Q: What is the target, and where does the binder sit on it?

A: It is a putative sigma-54 modulation protein from Chryseolinea, possibly a single domain of it. The binder, a nanobody, lies mainly across its beta strands, where hydrophobic and charged side chains mix. All structures and outcomes here are computer predictions, with binding judged by a model's score for the interface.

Q: These are the sequences, each numbered sequentially rather than by an antibody scheme.

Target: MKVTIQTPGFTGRPDLLKFTEEHIQKLHHLSDRLMEGQVVLSLEKSDENKNKVCEARIVVPGYDLFASKTAASFEEAVVNTCEALRKQIAAWKETTGASFPR

Starting nanobody: QVQLQESGGGLVQAGGSLRLSCAVSGSTSGIRYLDWYRQAPGKQRELVASLHSFGFANYADSVKGRFTITRDNAKNTVYLQMNSLKPEDTAVYYCHALSLLDSGGDGPDIYWGQGTQVTVSS

In silico complex, binder last:
């Protein structure tokens, strides 16, 4: 699965970027129909303690899955985001062959 | 809540250029992605270009280097500049928005335009 990670406003540590890609790539084990993951890791300017945001979009045939979570660390935000996406992937698989709105 | 209206499609010779426009109206503050999709006859609709609200653009490999997605916030309009057009770019092009209703990212609202035809002749 193609994975793109953006870190606006800071330089992502190599271990954070690897951690993020590994967790997003694990979602691909749930379905080989997941085509692309677009991840944005960002900081909220107004909250010092819980200001790490992970935002992820998963592109599937004819559909989009999206989650965004904020936490005290990026690693926690990534884990929470992946948890939300796992639920959405399960729901999407039940609809099988979801397509563009008619 | 969000309305999308495409324009700028038409007939163009191979190697030519065309600019598509998508007017965005309604409740636009929650939009995270504004995208262009396309669908050729007998094929699945495919993501061509995506623009994140922070300004990041991503492109399908088949159009990278030839197509550019941009946004004019003052006009609430997103554009797809298509250069070096090929017959295989012939498709209906759709504007698409992915929006969050509120905080949390618990699932998006998805909006589609009606589409605009692009035909590239050899």
């Amino acid at each position: 699965m193609k994975v793109t990670i953006q870190t606006p406003g800071f330089t992502g540590r190599p271990d954070l970027l690897k951690f993020t890609e590994e967790h997003i790539q694990k979602l691909h084990h749930l379905s080989d129909r997941l085509m692309e993951g677009q991840v944005v890791l960002s900081l909220e300017k107004s909250d010092e303690n819980k200001n790490k945001v992970c935002e992820a979009r998963i592109v599937v045939p004819g559909y989009d899955l999206f989650a965004s979570k904020t936490a005290a660390s990026f690693e926690e935000a990534v884990v929470n985001t992946c948890e939300a996406l796992r639920k959405q992937i399960a729901a999407w698989k039940e609809t099988t062959g979801a397509s563009f709105p008619r | 809540q969000v309305q999308l209206q495409e324009s700028g499609g038409g007939l163009v010779q191979a190697g030519g250029s065309l600019r598509l426009s998508c007017a965005v109206s309604g409740s636009t503050s929650g939009i995270r992605y504004l995208d262009w999709y396309r669908q050729a006859p007998g094929k699945q609709r495919e993501l061509v270009a995506s623009l994140h609200s922070f300004g990041f653009a991503n492109y399908a490999d088949s159009v990278k280097g030839r197509f550019t997605i941009t946004r004019d916030n003052a006009k609430n309009t997103v554009y797809l500049q298509m250069n070096s057009l090929k017959p295989e770019d012939t498709a209906v092009y759709y504007c698409h928005a992915l929006s969050l209703l509120d905080s949390g990212g618990d699932g998006p609202d998805i909006y589609w335009g009606q589409g605009t035809q692009v035909t590239v002749s050899s």

What does the substitution F56K, in the nanobody's CDR2, do?

A: The variant is level with the starting design by the score. F56 packs against target Q6, P8 and V40, whereas K56 makes a backbone hydrogen bond to Q6. Nanobody N58 gains contact with target T4, while nanobody F54 loses target V40. The ring appears dispensable, but lysine is not kept.

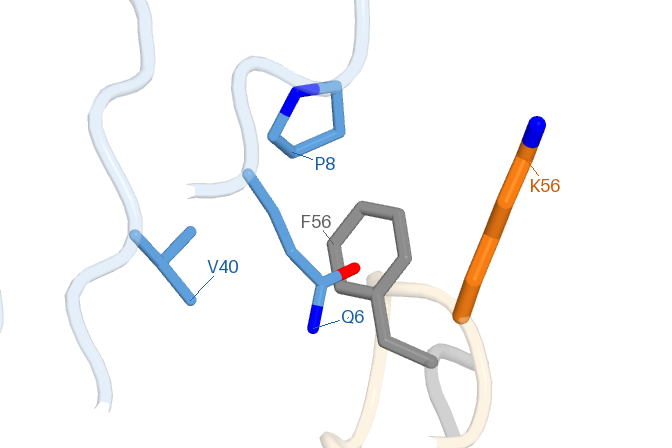
F56K near target Q6, P8 and V40, with the old side chain gray, the new one orange and target residues blue. In every panel, a dashed line is a polar contact in that particular model; the text follows the consensus of the predictions, so the two can differ.

Q: What about I110V, in CDR3?

A: The score is essentially unchanged. Isoleucine only grazes target Y63 and D64, and the smaller valine grazes D64 alone, so there is probably little packing to lose. Nanobody Y37 also drops its hydrogen bond to D64. The starting design stays.

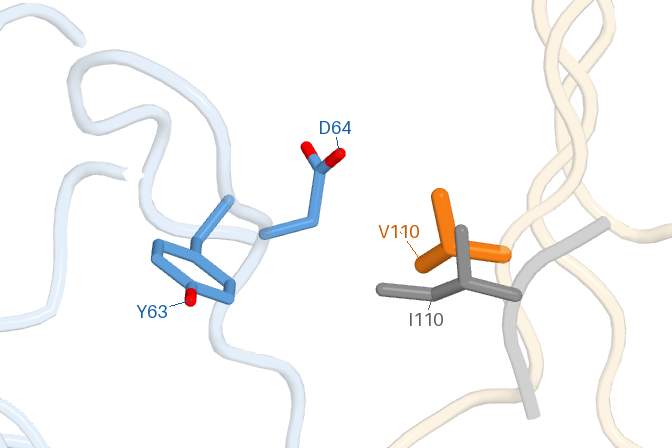
I110V beside target Y63 and D64.

Q: And Y33E, in CDR1?

A: It is inferior by the score. Tyrosine rests against target R57 and F66, and glutamate trades that for a salt bridge to R57. The charge pair apparently cannot replace a broad ring lying against arginine and phenylalanine.

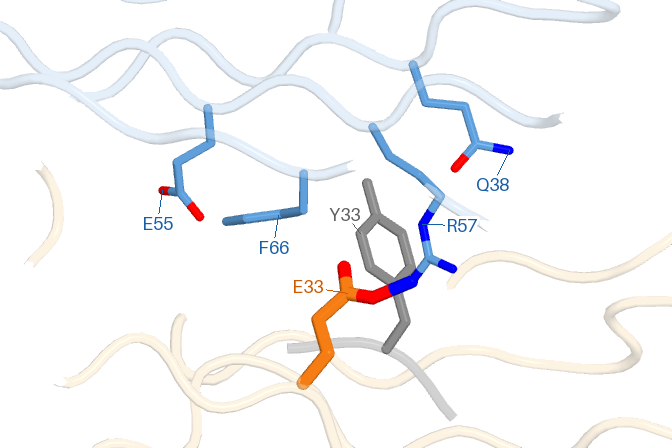
Y33E with target Q38, E55, R57 and F66.

Q: How does Y33H fare together with I110L?

A: By the score, the pair is inferior to the starting design. H33 packs against target R57 and hydrogen bonds to it, but misses F66. L110 settles against target Y63, and nanobody S50 gains a hydrogen bond to R57. The smaller ring may be the cost, though the two substitutions cannot be separated.

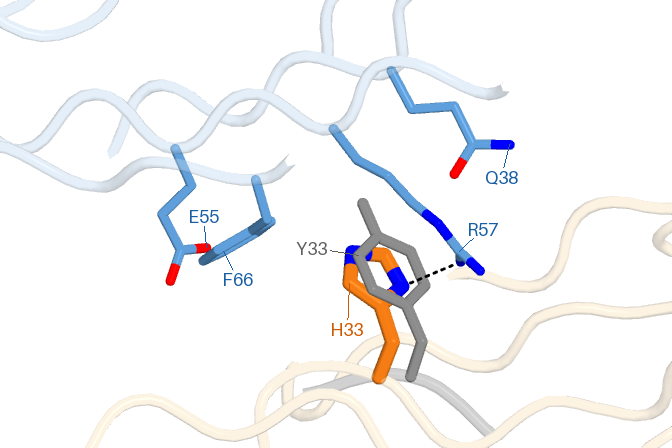
Y33H with target Q38, E55, R57 and F66.

Q: What happens with S50N, in CDR2?

A: The score shows a tie, so serine stays. Both side chains hydrogen bond to target Q38, suggesting that one neutral polar group can stand in for another. A new backbone hydrogen bond between nanobody R45 and target G62 brings no evident benefit.

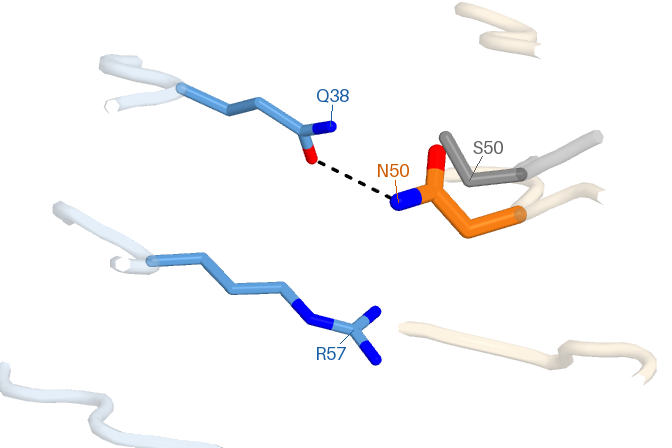
S50N near target Q38 and R57.

Q: What does Y33N do?

A: This variant is inferior by the score. Asparagine only brushes target Q38 and R57, giving up tyrosine's packing on R57 and F66, although nanobody S50 picks up a hydrogen bond to R57. Every smaller replacement at 33 appears in an inferior variant, which suggests that the large ring matters.

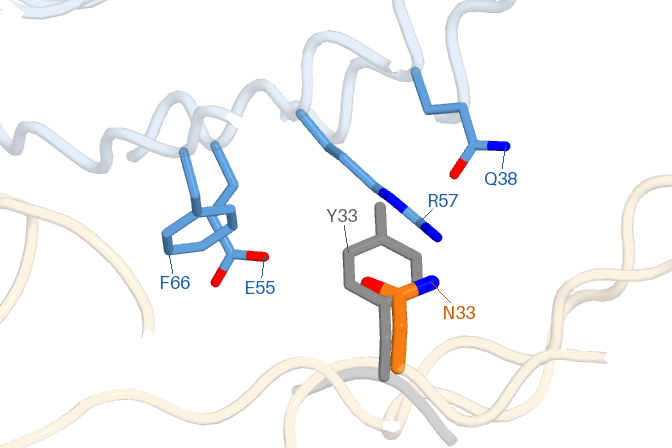
Y33N with target Q38, E55, R57 and F66.

Q: And S50A?

A: It is on a par with the starting design, which stays. Alanine has no hydroxyl to bond with target Q38 and makes only slight contact with Q38 and R57. Serine's hydrogen bond therefore seems to contribute little.

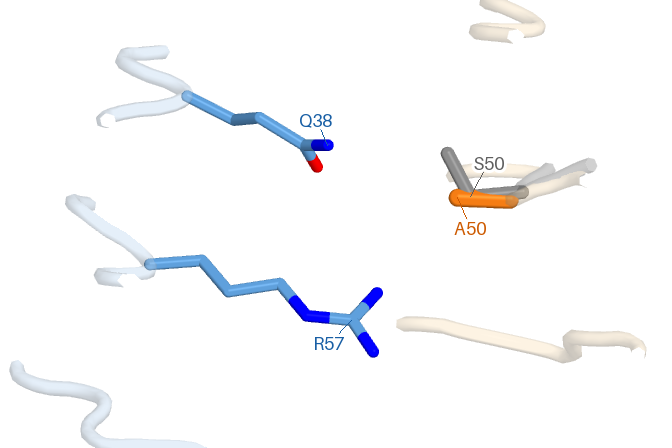
S50A near target Q38 and R57.

Q: What about F56L with D106E, in CDR2 and CDR3?

A: The pair is superior by the score and becomes the best design so far. Leucine covers target Q6, P8 and V40, as phenylalanine does, and neither acidic residue at 106 has a lasting target contact. Nanobody N58 gains packing on target T4 and a hydrogen bond to Q6, and nanobody I110 packs against target Y63. Nanobody Y33 and L98 lose target F66, and Y37 loses its bond to target D64. Leucine may let CDR2 seat better, but neither substitution can be credited alone.

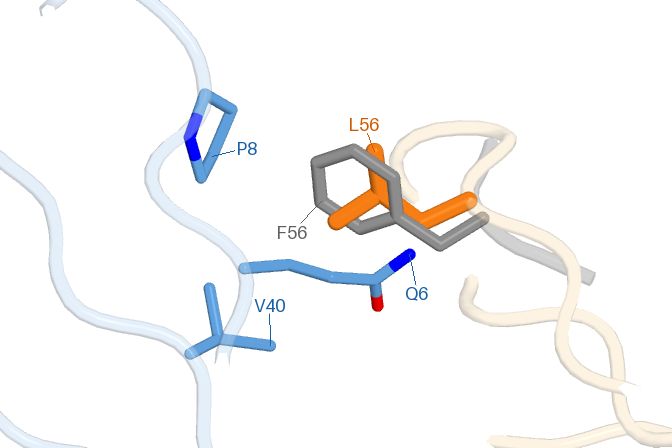
F56L against target Q6, P8 and V40.

Q: On that design, what does H52M do in CDR2?

A: It is far inferior by the score. Histidine packs against target V40 while hydrogen bonding to E55. With methionine, the model cannot place the nanobody reliably, so new contacts cannot be read. Plausibly this spot needs both packing and a hydrogen bond donor, and methionine offers only the first.

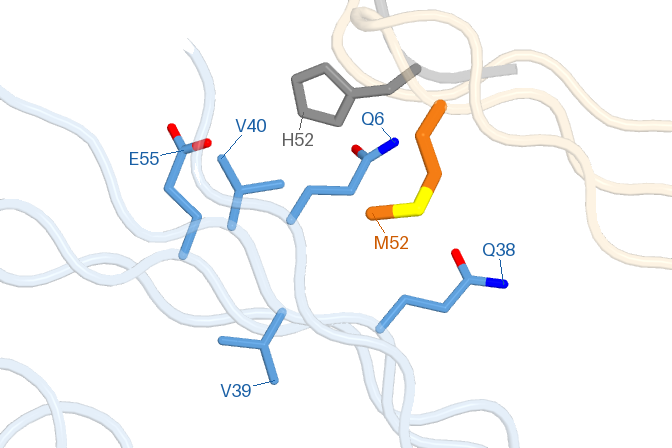
H52M with target Q6, Q38, V39, V40 and E55.

Q: How about D35E in CDR1 with L100T in CDR3?

A: The score rates this variant far inferior. E35 keeps aspartate's salt bridge to target R57, but T100 only skims target F66 and S68, where leucine packs against F66. The nanobody shifts: its R32 pairs with target E44, its Y33 moves from target R57 to F66, and its S50 and F54 lose target Q38 and V40, respectively. The longer acid, the lost hydrophobic contact or both could be responsible.

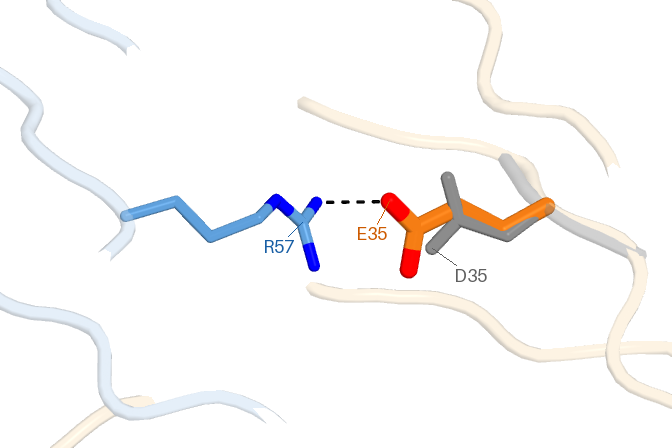
D35E beside target R57, with the old nanobody laid onto the new pose.

Q: What comes of L98D, in CDR3?

A: It is inferior to the best design so far. Leucine packs against target R57 and D64. Aspartate forms a salt bridge to R57 and touches F66, but also brings its negative charge close to D64. Nanobody Y37 and S50 lose hydrogen bonds to target R57 and Q38, respectively. Between opposite charges, an uncharged side chain probably fits more comfortably.

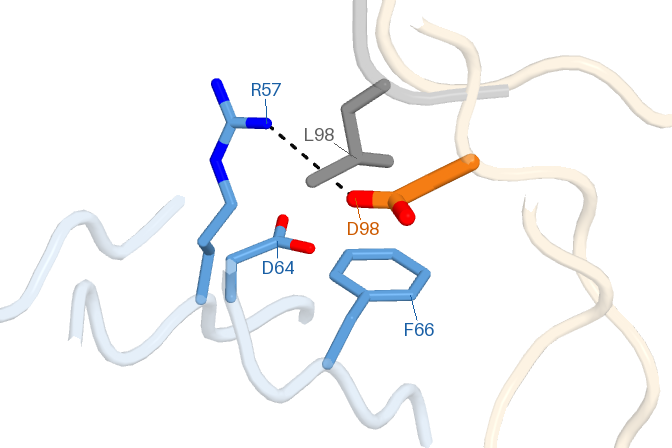
L98D among target R57, D64 and F66.

Q: And P108Y, also in CDR3?

A: This substitution is superior by the score and is carried forward. Proline packs only against target F66. Tyrosine spreads over D64, L65 and F66, hydrogen bonds to the backbone of D64 and F66, and reaches Q88 on a target helix with another hydrogen bond. Nanobody L98 trades target R57 for F66, and nanobody E106 now forms a salt bridge with target K69. The gain likely reflects a large side chain that both covers surface and satisfies polar groups.

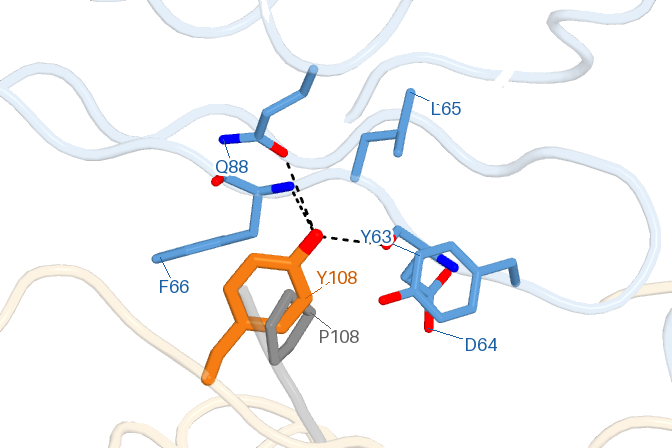
P108Y with target Y63, D64, L65, F66 and Q88.

Q: With that in place, what does I110N do?

A: It is superior by the score, giving a new best design so far. Asparagine keeps isoleucine's packing on target Y63 and D64 and adds a hydrogen bond to the D64 backbone. Nanobody H96 and Y108 each lose a hydrogen bond to D64, while Y108 gains packing on target Q88. A compact amide seems well suited to exposed backbone, which isoleucine's side chain cannot bond with.

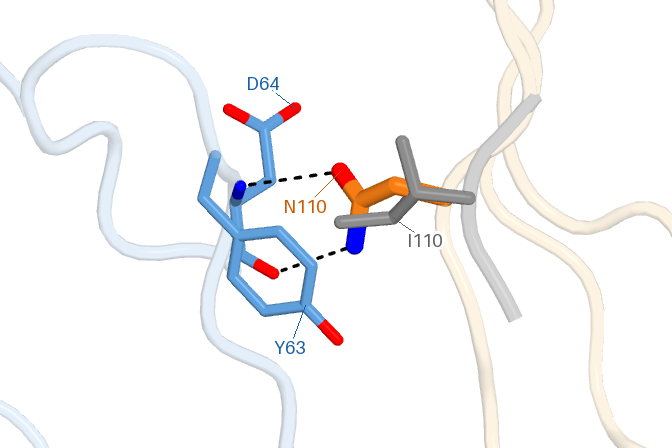
I110N beside target Y63 and D64.

Q: What about L100Y combined with Y108H?

A: The combination is inferior by the score. Y100 keeps leucine's contact with target F66 and adds S68. H108 still packs against target L65 and F66, but loses Y63 and Q88, and its hydrogen bond to the target backbone moves from F66 to D64. The salt bridge from nanobody E106 to target K69 also disappears. Histidine's shorter reach is a plausible cause, though L100Y may contribute.

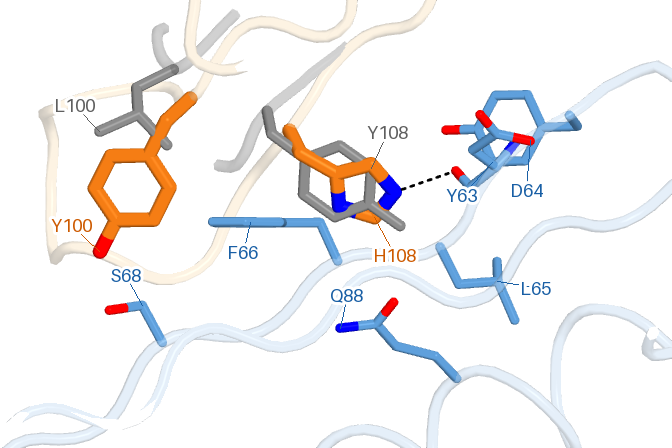
Y108H and L100Y with target Y63, D64, L65, F66, S68 and Q88.

Q: How does S50D compare?

A: By the score it is inferior. Aspartate preserves the hydrogen bond to target Q38 but sits near the negative E36. Since asparagine and alanine are tolerated here, charge repulsion is the likeliest explanation.

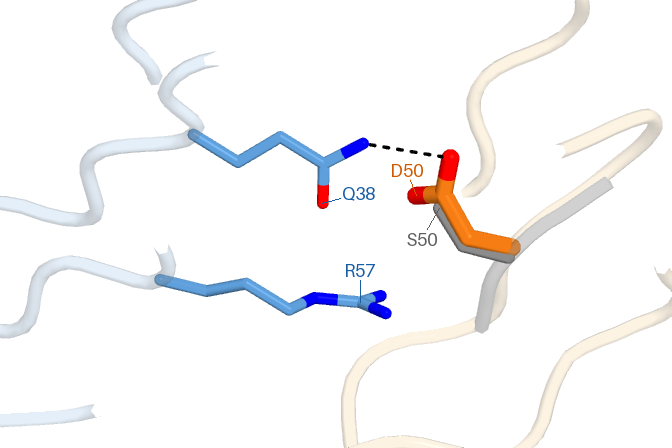
S50D near target Q38 and R57.

Q: What does R32H do, in CDR1?

A: It proves inferior to the best design so far. Arginine's salt bridge to target E55 gives way to a hydrogen bond and packing on E55 and F66. Nanobody H52 and F54 both lose target V40, and F54 also loses P8. The long, positive arginine may help hold neighbouring CDR2 in place, a job the shorter, mostly neutral histidine does less well.

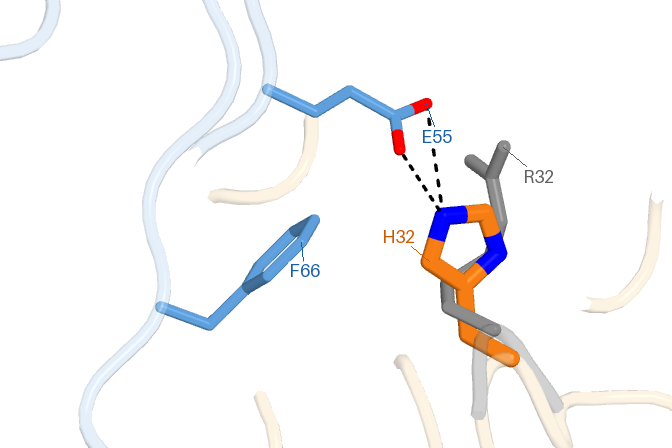
R32H with target E55 and F66.

Q: And N110K?

A: The variant is far inferior by the score. Lysine keeps the hydrogen bond to the target D64 backbone and adds a salt bridge to D64, but leaves Y63. Nanobody Y37, S50 and N58 lose their hydrogen bonds to target D64, Q38 and Q6, respectively, while nanobody R45 and L47 gain contacts with target G62 and V59. The long side chain may unsettle the wider fit, though the contacts do not fully explain so large a drop.

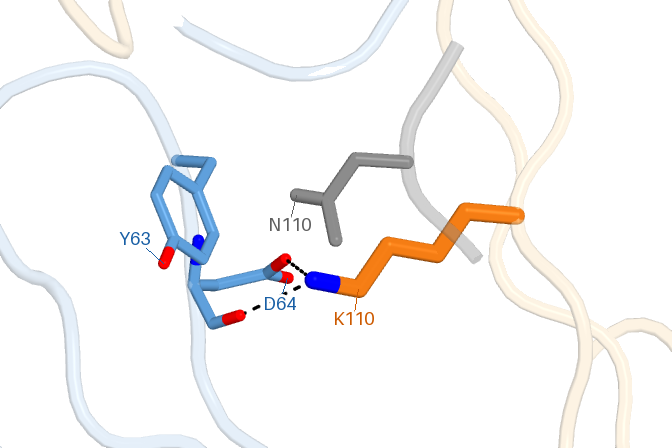
N110K beside target Y63 and D64.

Q: Which design is best overall?

A: The one carrying F56L, D106E, P108Y and I110N. It is far superior to the start by the score, and its interface is predicted with confidence.

Final nanobody: QVQLQESGGGLVQAGGSLRLSCAVSGSTSGIRYLDWYRQAPGKQRELVASLHSFGLANYADSVKGRFTITRDNAKNTVYLQMNSLKPEDTAVYYCHALSLLDSGGEGYDNYWGQGTQVTVSS

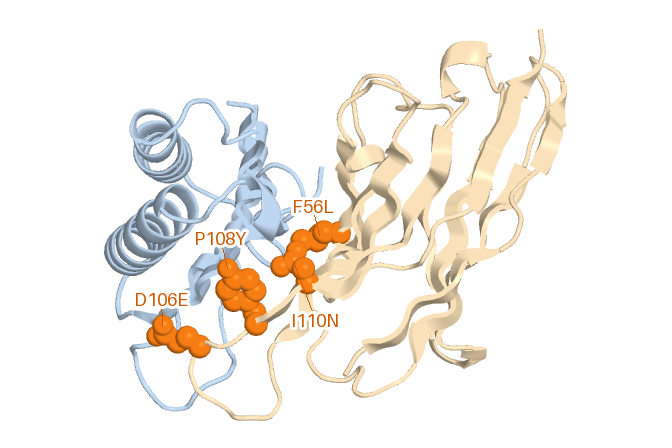
The final complex, with the target pale blue, the nanobody pale orange and side chains that differ from the start as orange spheres.

Q: What does this target want from a binder?

A: In CDR1, the predictions favor a long positive residue at 32 for target E55 and a large aromatic at 33 over R57 and F66, with D35 retained opposite R57. In CDR2, they favor histidine at 52, linking target V40 and E55, while F54 and L56 cover P8 and V40. Position 50 accepts small neutral residues.

In CDR3, they favor leucine at 98 beside target D64 and F66, and L100 stays on F66. The clearest individual gains come from tyrosine at 108, spanning target Y63 to F66 and reaching Q88, and asparagine at 110, bonding to the D64 backbone. Nanobody E106 adds a pairing with target K69.

The predictions disfavor acids at 50 and 98, near the target's own negative charges, as well as smaller residues at 33, histidine at 32, methionine at 52 and lysine at 110. A new salt bridge is no guarantee of better predicted binding here, especially when it costs packing or hydrogen bonds elsewhere.